# Designing a nanobody against a Shuttleworthia YlxR domain-containing protein

The target was a YlxR domain-containing protein from Shuttleworthia.

Target sequence: MSLKHVPMRMCVACRQMKSKRELICLRCKSGSVFIDRDHRGQGRGAYLCQSPDCLAKAIRSKAIDRALGARVDESVLRALSEEM

Starting nanobody, numbered sequentially rather than by an antibody scheme: QVQLVESGGGSVQAGGSLRLSCAASGYTISDSVVAWFRQAPGKGDERVAVIIGIADLTNYADSVKGRFTISQDNAKNTVYLQMNSLKPEDTALYYCASSRPTANDRGYTNWGQGTQVTVSS

Co-folded model of the target and the binder:
Amino acid sequence: MSLKHVPMRMCVACRQMKSKRELICLRCKSGSVFIDRDHRGQGRGAYLCQSPDCLAKAIRSKAIDRALGARVDESVLRALSEEM
Amino acid sequence: QVQLVESGGGSVQAGGSLRLSCAASGYTISDSVVAWFRQAPGKGDERVAVIIGIADLTNYADSVKGRFTISQDNAKNTVYLQMNSLKPEDTALYYCASSRPTANDRGYTNWGQGTQVTVSS
């Protein structure tokens, strides 16, 4: 049986490879970071596990900010925590 | 010595309130992810609330949303669970757990022994 494989991405926090479907995707548009819920945004994405531990690691290390070259606003962090 | 100690459990009537405390020693709890879990007889563990201390971000299980509030008091190195509008199905052993956010650290590394909450109808 041949299965369509979903692309793999690395979580910016724990650095484990996961299927893209298992991860939250964030992108930057016009200097603002947003959650790309439909995975339809263009350009570079940053990917994060749906885990409070990974969110905490990303906040402490600024991993999302570095990956996207933009500051992650508190409102985005709150929206992320609601998906954990 | 790294420790988590729960307190505040007890017996209450349905509709009542309790506040549980999770006091940490040996490390700074606000640097951690702290969660409250409960284990009722015949059921598996349920994570009822979590706080990401460095950003004061919280999340709740659907079964307790609107009734329970997790919070932190960094001066006392303590996390609280305020439980309002208690129901008999909230009867459980409640325990807190914490983890430190590191690149390779997954899951909770410190656990309390628990405090019993009993809600009678």

All structures and effects on binding were computed, not measured.

## 1. S99P, R106I, G107N

In the binder's CDR3, S99 and the G107 backbone hydrogen-bonded to target D53, while R106 sat near the like-charged target K18. Changing all three was predicted to weaken binding greatly, leaving no reliable binding mode. Proline lacks serine's hydroxyl and restricts the backbone, which may have outweighed any relief of charge repulsion.

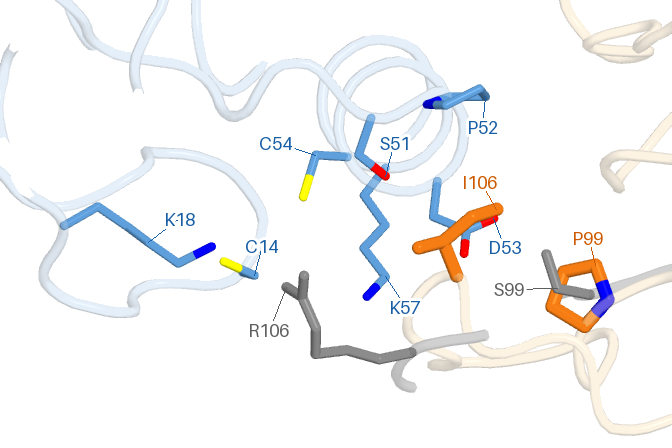
R106I and S99P overlaid on the earlier pose near target K18 and D53, with old side chains gray, new ones orange and target residues blue. Each close-up shows one of several predicted models, with close polar atoms joined by dashes; a bond that most other predictions lack is treated as absent in the text.

## 2. R100V, T102D, Y108F

Of these CDR3 residues, only T102 made a steady contact, a hydrogen bond from its backbone to target K57. The design outperformed the start in silico and became the incumbent. D102 only grazed target R60, and V100 and F108 made no lasting contact, but binder N59 gained a hydrogen bond to the backbone of target E82. The benefit may have been indirect.

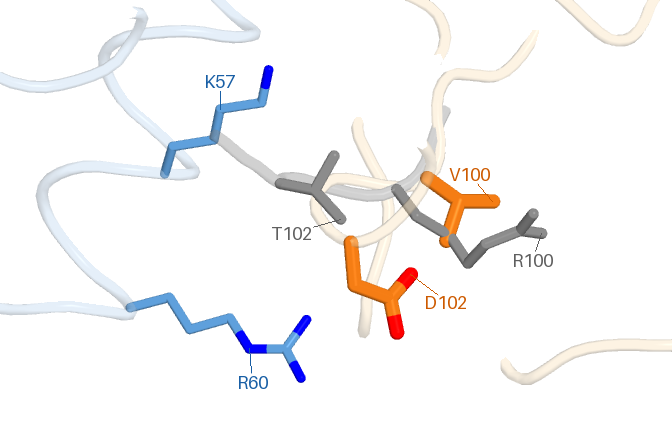
T102D and R100V, shown with target K57 and R60.

## 3. I54D, D102W, R106L

I54 in CDR2 rested against target I59 and R60. In CDR3, D102 brushed target R60, and R106 brushed target C14, Q16 and D53. The design came out far behind in the prediction and could not be placed reliably. A charge facing hydrophobic I59 was a plausible cause.

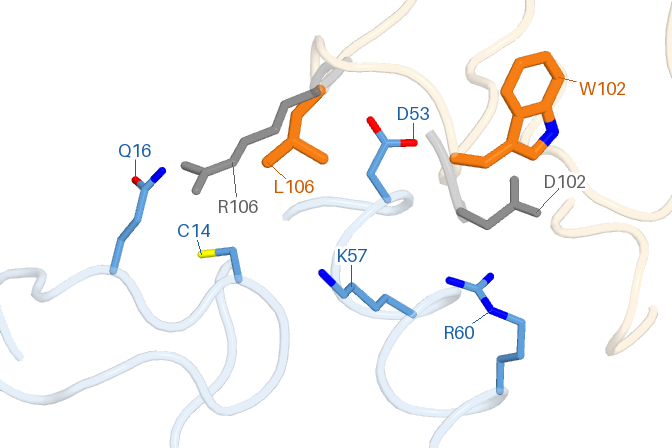
R106L and D102W with target C14, Q16, D53 and R60.

## 4. I54M, T58L, N59Q

Within CDR2, I54 contacted target I59 and R60, the T58 backbone hydrogen-bonded to target S81, and N59 bonded to the target backbone at S81 and E82. The changes were computed to be highly unfavorable. M54 and L58 kept their predecessors' contacts, but Q59 merely lay against S81. Its extra methylene probably carried the amide out of bonding position.

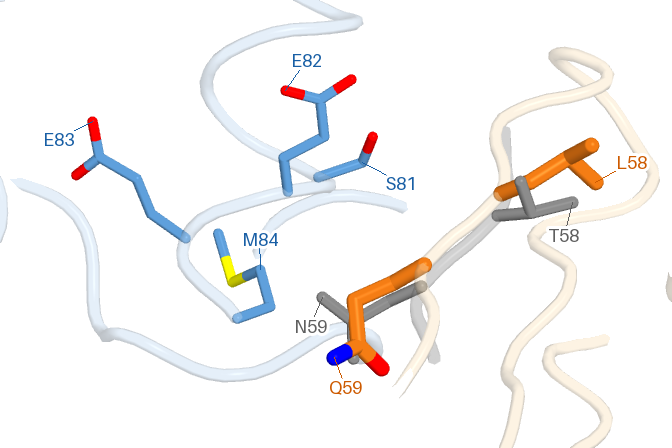
N59Q and T58L beside target S81 and E82.

## 5. V33A, V50G, S99L

V33 in CDR1 and V50 in CDR2 both pressed on target P52, and S99 bonded to target D53. This design badly underperformed the incumbent in silico, with no dependable pose. Trimming both valines likely removed the nonpolar cradle around the proline, and leucine could not replace the serine's hydrogen bond.

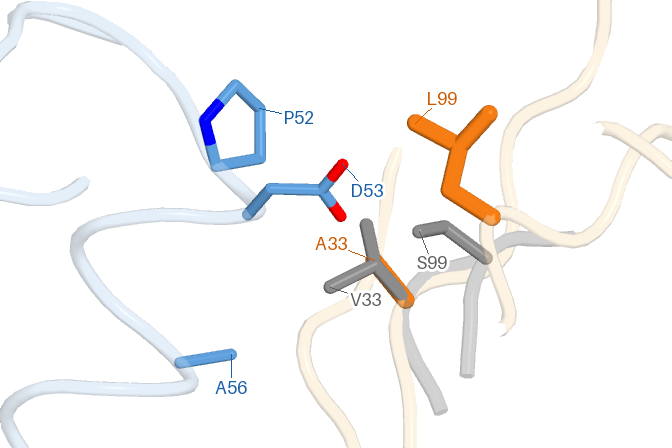
S99L and V33A superimposed on the earlier pose, near target P52 and D53.

## 6. V50I, S99K, P101T

V50 touched target P52, S99 bonded to target D53, and P101 in CDR3 skimmed target A56, K57 and R60. Binding was predicted to weaken sharply, and no convincing complex emerged. Lysine can pair with aspartate, but may have been too long for the space serine occupied.

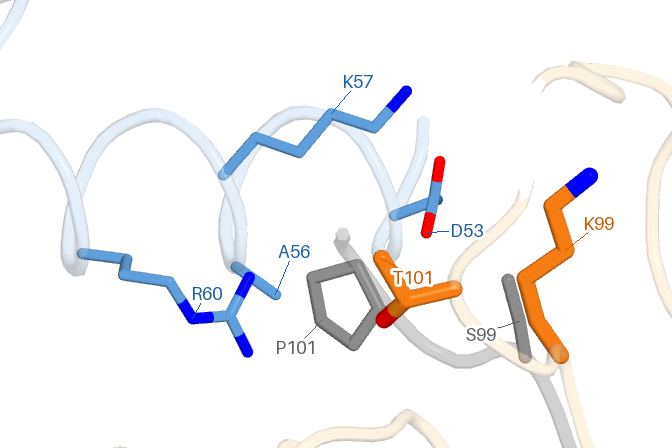
S99K and P101T with target D53, A56, K57 and R60.

## 7. A55G, P101W, G107L

A55 in CDR2 lay against target I59, P101 lightly touched target A56, K57 and R60, and the G107 backbone bonded to target D53. The combination was predicted to strengthen binding and became the incumbent.

W101 packed against target D53 and K57 and hydrogen-bonded to the D53 backbone. L107 also leaned on D53, and binder D105 gained a salt bridge to K57. Fuller coverage of this helix by the larger side chains probably outweighed the contact lost at G55, although no change was tested alone.

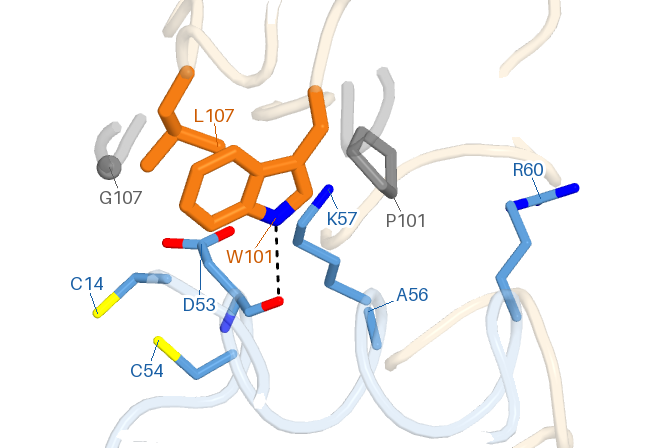
P101W and G107L near target D53 and K57.

## 8. D31N, I52A, W101R

D31 in CDR1 formed a salt bridge with target R60, I52 in CDR2 nestled against target P52, L55 and A56, and W101 covered target D53 and K57. The prediction put this design far behind, without a trustworthy pose. Likely costs included the lost charge pair, reduced hydrophobic packing and an arginine near positive K57.

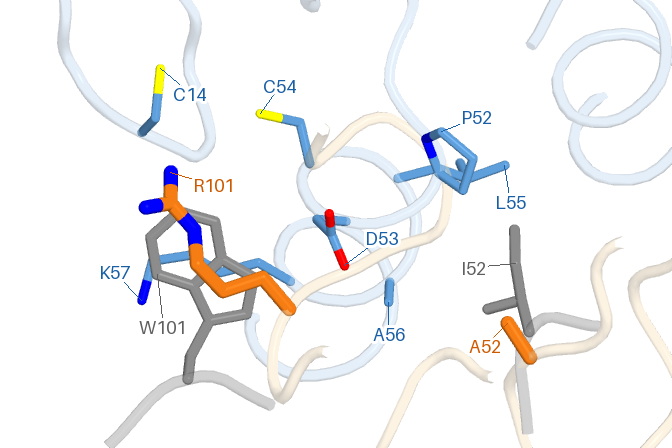
W101R and I52A overlaid on the earlier pose, with target P52, D53, L55 and K57.

## 9. D31G, I52F, L57W

D31 paired with target R60, I52 contacted target P52, L55 and A56, and L57 in CDR2 lay along target L77, R78 and S81. These changes were computed to be strongly unfavorable, and the binding mode became uncertain. Glycine could not keep the salt bridge, and the aromatics may have overfilled sites suited to aliphatic side chains.

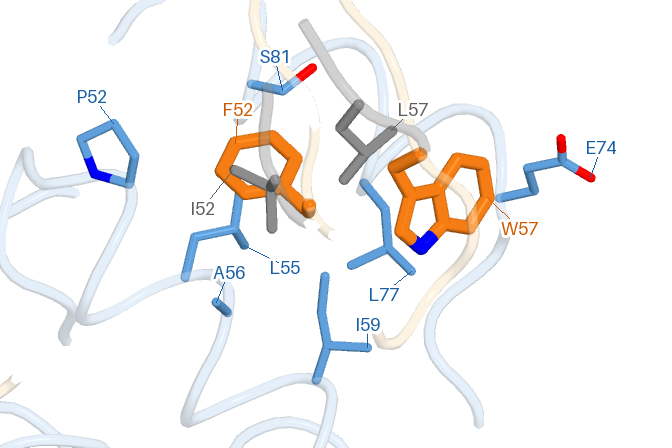
L57W and I52F among target P52, L55, L77 and S81.

## 10. G53A, V100R, D102T

Neither G53 in CDR2 nor V100 and D102 in CDR3 touched the target consistently. In silico, the design underperformed by a wide margin. The new residues made no steady contact either, but binder W101 lost its packing and hydrogen bond with target D53 and met target R60 instead, while binder D105 lost its salt bridge. This suggested altered loop geometry.

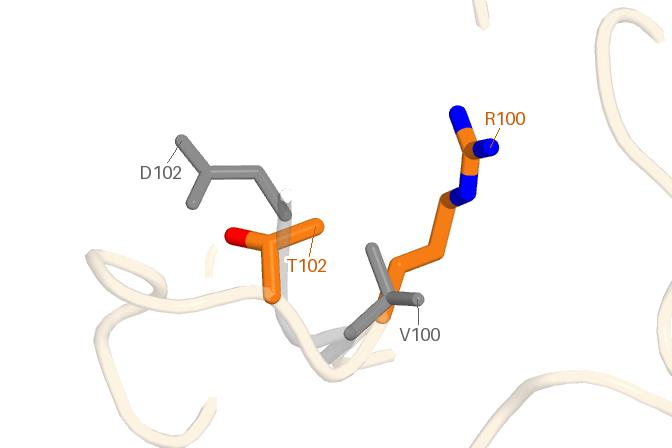
D102T and V100R, with no target residue close enough to draw.

## 11. S30D, I54A, L107M

S30 in CDR1 had no regular partner, I54 packed against target A56, I59 and R60, and L107 against target D53. Much weaker binding was predicted, with no well-defined pose. Alanine was probably too small to cover the patch beneath I54, though the other changes may have contributed.

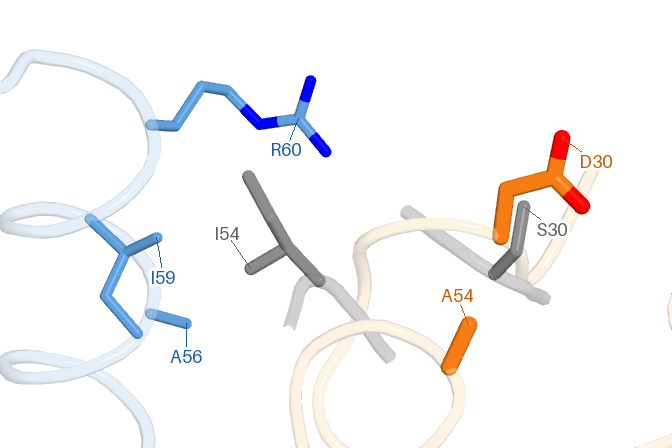
I54A and S30D placed on the earlier pose, with target A56, I59 and R60.

## 12. G53A, V100R, A103P

Binder G53, V100 and A103, the last also in CDR3, all lacked stable target contacts. The design came out far behind in the prediction. Their replacements gained none, and W101 lost its bond to the target D53 backbone. Design 10 shared that loss along with G53A and V100R, so one or both changes may have disturbed the loops.

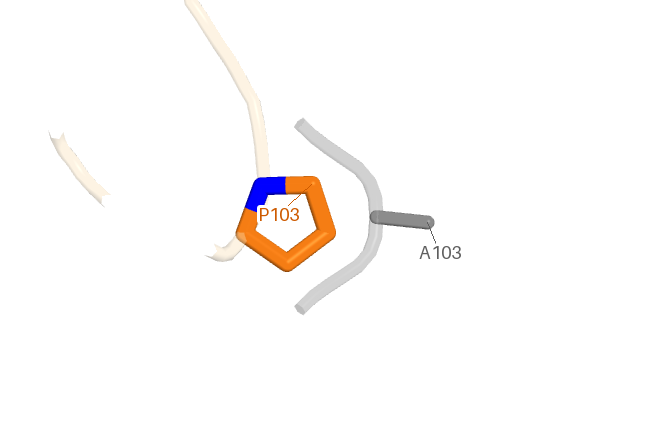
A103P, with no target residue within drawing range.

## 13. V33R, V50I, I54T

The binder's two valines touched target P52, while I54 covered target A56, I59 and R60. The set was computed to be very unfavorable and yielded no credible complex. A long, charged arginine and a smaller, polar threonine were probably poor matches for these largely nonpolar contacts.

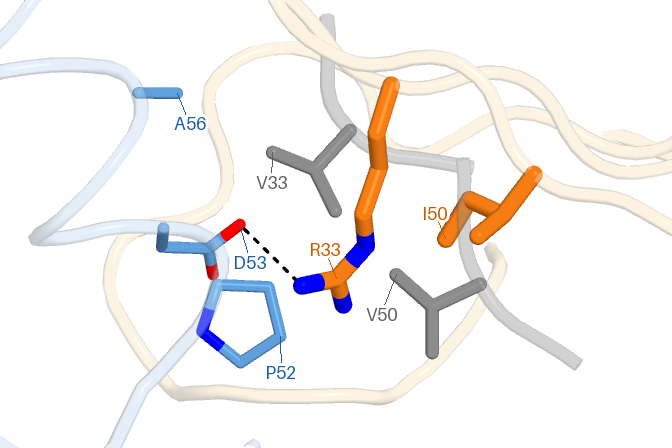
V33R and V50I near target P52, D53 and A56.

## 14. I52Y, T58H, D105K

I52 sat against target P52, L55 and A56, the T58 backbone bonded to target S81, and D105 paired with target K57. The changes were predicted to weaken binding substantially. Y52 traded target A56 for S81, H58 only grazed target R78 and S81, and K105 had no steady partner. Binder I54 also lost target A56, and N59 touched target E82 without hydrogen-bonding. Charge reversal and a displaced CDR2 were both plausible causes.

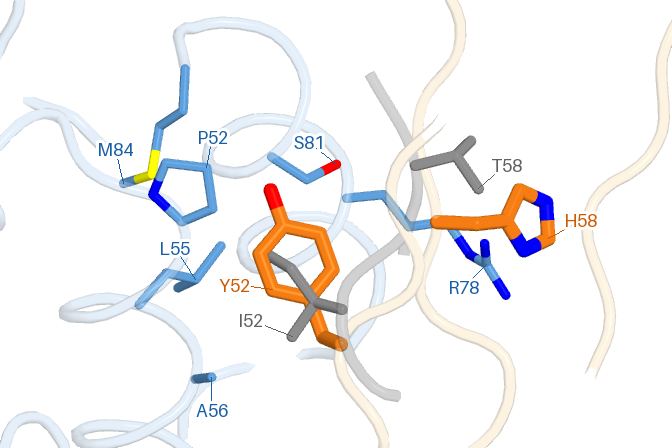
I52Y and T58H with target P52, L55, R78 and S81.

## 15. D31L, N59I, L107V

D31 bridged to target R60, N59 bonded to the target backbone at S81 and E82, and L107 contacted target D53. The design underperformed heavily in silico. Binder I59 packed against target P52, S81 and M84, but L31 and V107 lost steady contact. The T58 and W101 hydrogen bonds also disappeared, as did the contact of I54 with target A56. New nonpolar packing apparently could not repay these losses.

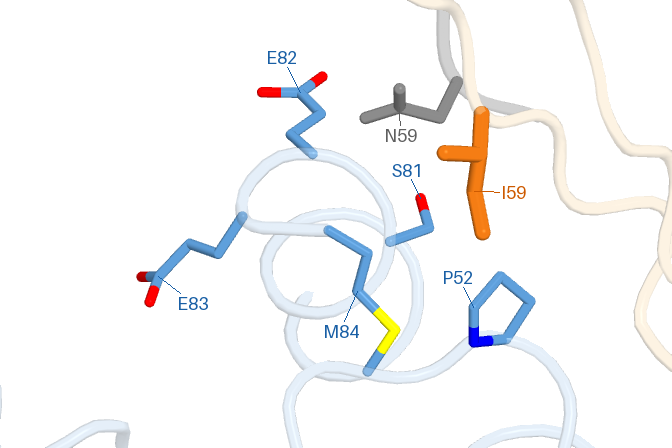
N59I beside target P52, S81, E82 and M84.

## 16. S30G, D31G, I54L

S30 had no lasting contact, D31 paired with target R60, and I54 lay on target A56, I59 and R60. The prediction left this design far behind the incumbent. G31 scarcely reached R60, and G30 and L54 had no steady partners. Binder I52 lost target L55, and T58 its bond to target S81. Besides the missing salt bridge, this hinted that shape mattered at position 54, since leucine differs from isoleucine only in branching.

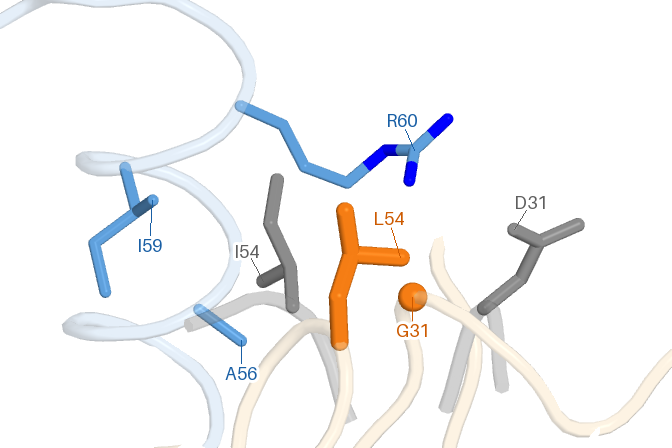
I54L and D31G with target A56, I59 and R60.

## 17. I52L, N59D, L107V

I52 touched target P52, L55 and A56, N59 bonded to the backbone of target S81 and E82, and L107 rested on target D53. The result was computed to be strongly unfavorable, with no reliable placement. Aspartate lacks asparagine's side-chain hydrogen-bond donor and may have been repelled by the acidic end of this target helix.

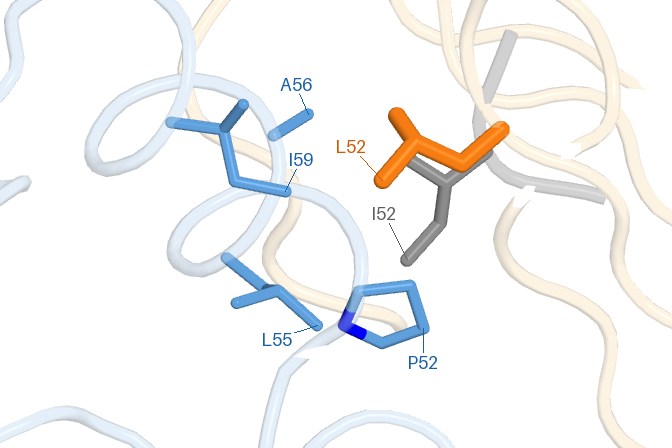
I52L overlaid on the earlier pose, near target P52, L55 and A56.

## 18. V50Y, S99I, D105E

V50 contacted target P52, S99 bonded to target D53, and D105 paired with target K57. This design underperformed in silico, though less severely than the other rejected ones. Y50 kept P52 and added packing and a hydrogen bond to the backbone of target S81, while E105 preserved the salt bridge. I99 touched D53 without bonding, and binder I54 lost target A56, losses that perhaps outweighed the gains.

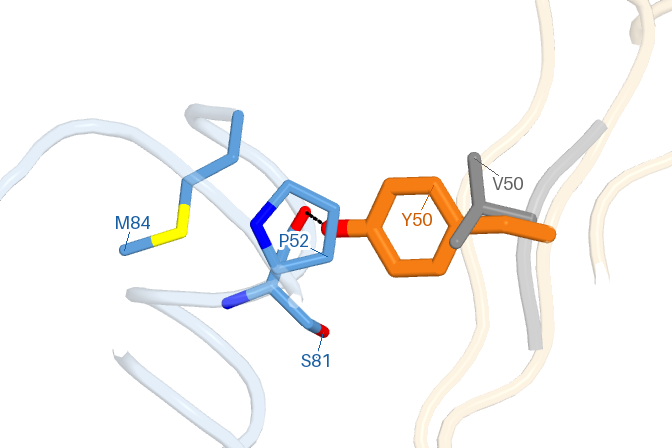
V50Y with target P52, S81 and M84.

## The best design

Design 7 was the best overall and came out far ahead of the start in the prediction, with a confidently modelled interface. It combined R100V, T102D and Y108F with A55G, P101W and G107L.

Final sequence: QVQLVESGGGSVQAGGSLRLSCAASGYTISDSVVAWFRQAPGKGDERVAVIIGIGDLTNYADSVKGRFTISQDNAKNTVYLQMNSLKPEDTALYYCASSVWDANDRLFTNWGQGTQVTVSS

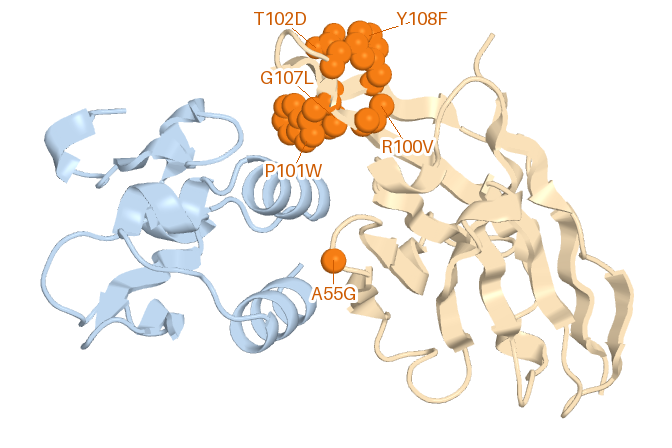
The final complex, with the target pale blue, the binder pale orange and side chains that differ from the start as orange spheres.

## What this target wants from a binder

Because changes came in groups, preferences at single positions are inferences. Along the target helix from P52 to R60, the predictions favored compact aliphatic side chains: binder V33 and V50 around the proline, I52 over L55 and A56, and I54 over A56, I59 and R60. They favored acidic binder residues at 31 and 105 opposite target R60 and K57. Around target D53, they preferred a small hydrogen-bonding S99 with bulky W101 and L107.

At the target's C-terminal end, the favored arrangement had binder L57 packing on the helix, the T58 backbone bonding to target S81, and N59 and framework R47 bonding to the target backbone.

The predictions argued against charging or reshaping the aliphatic core, removing the salt bridges and trading side-chain hydrogen bonds for nonpolar bulk. They also favored keeping binder G53 and V100, which may help position the loops without steadily touching the target.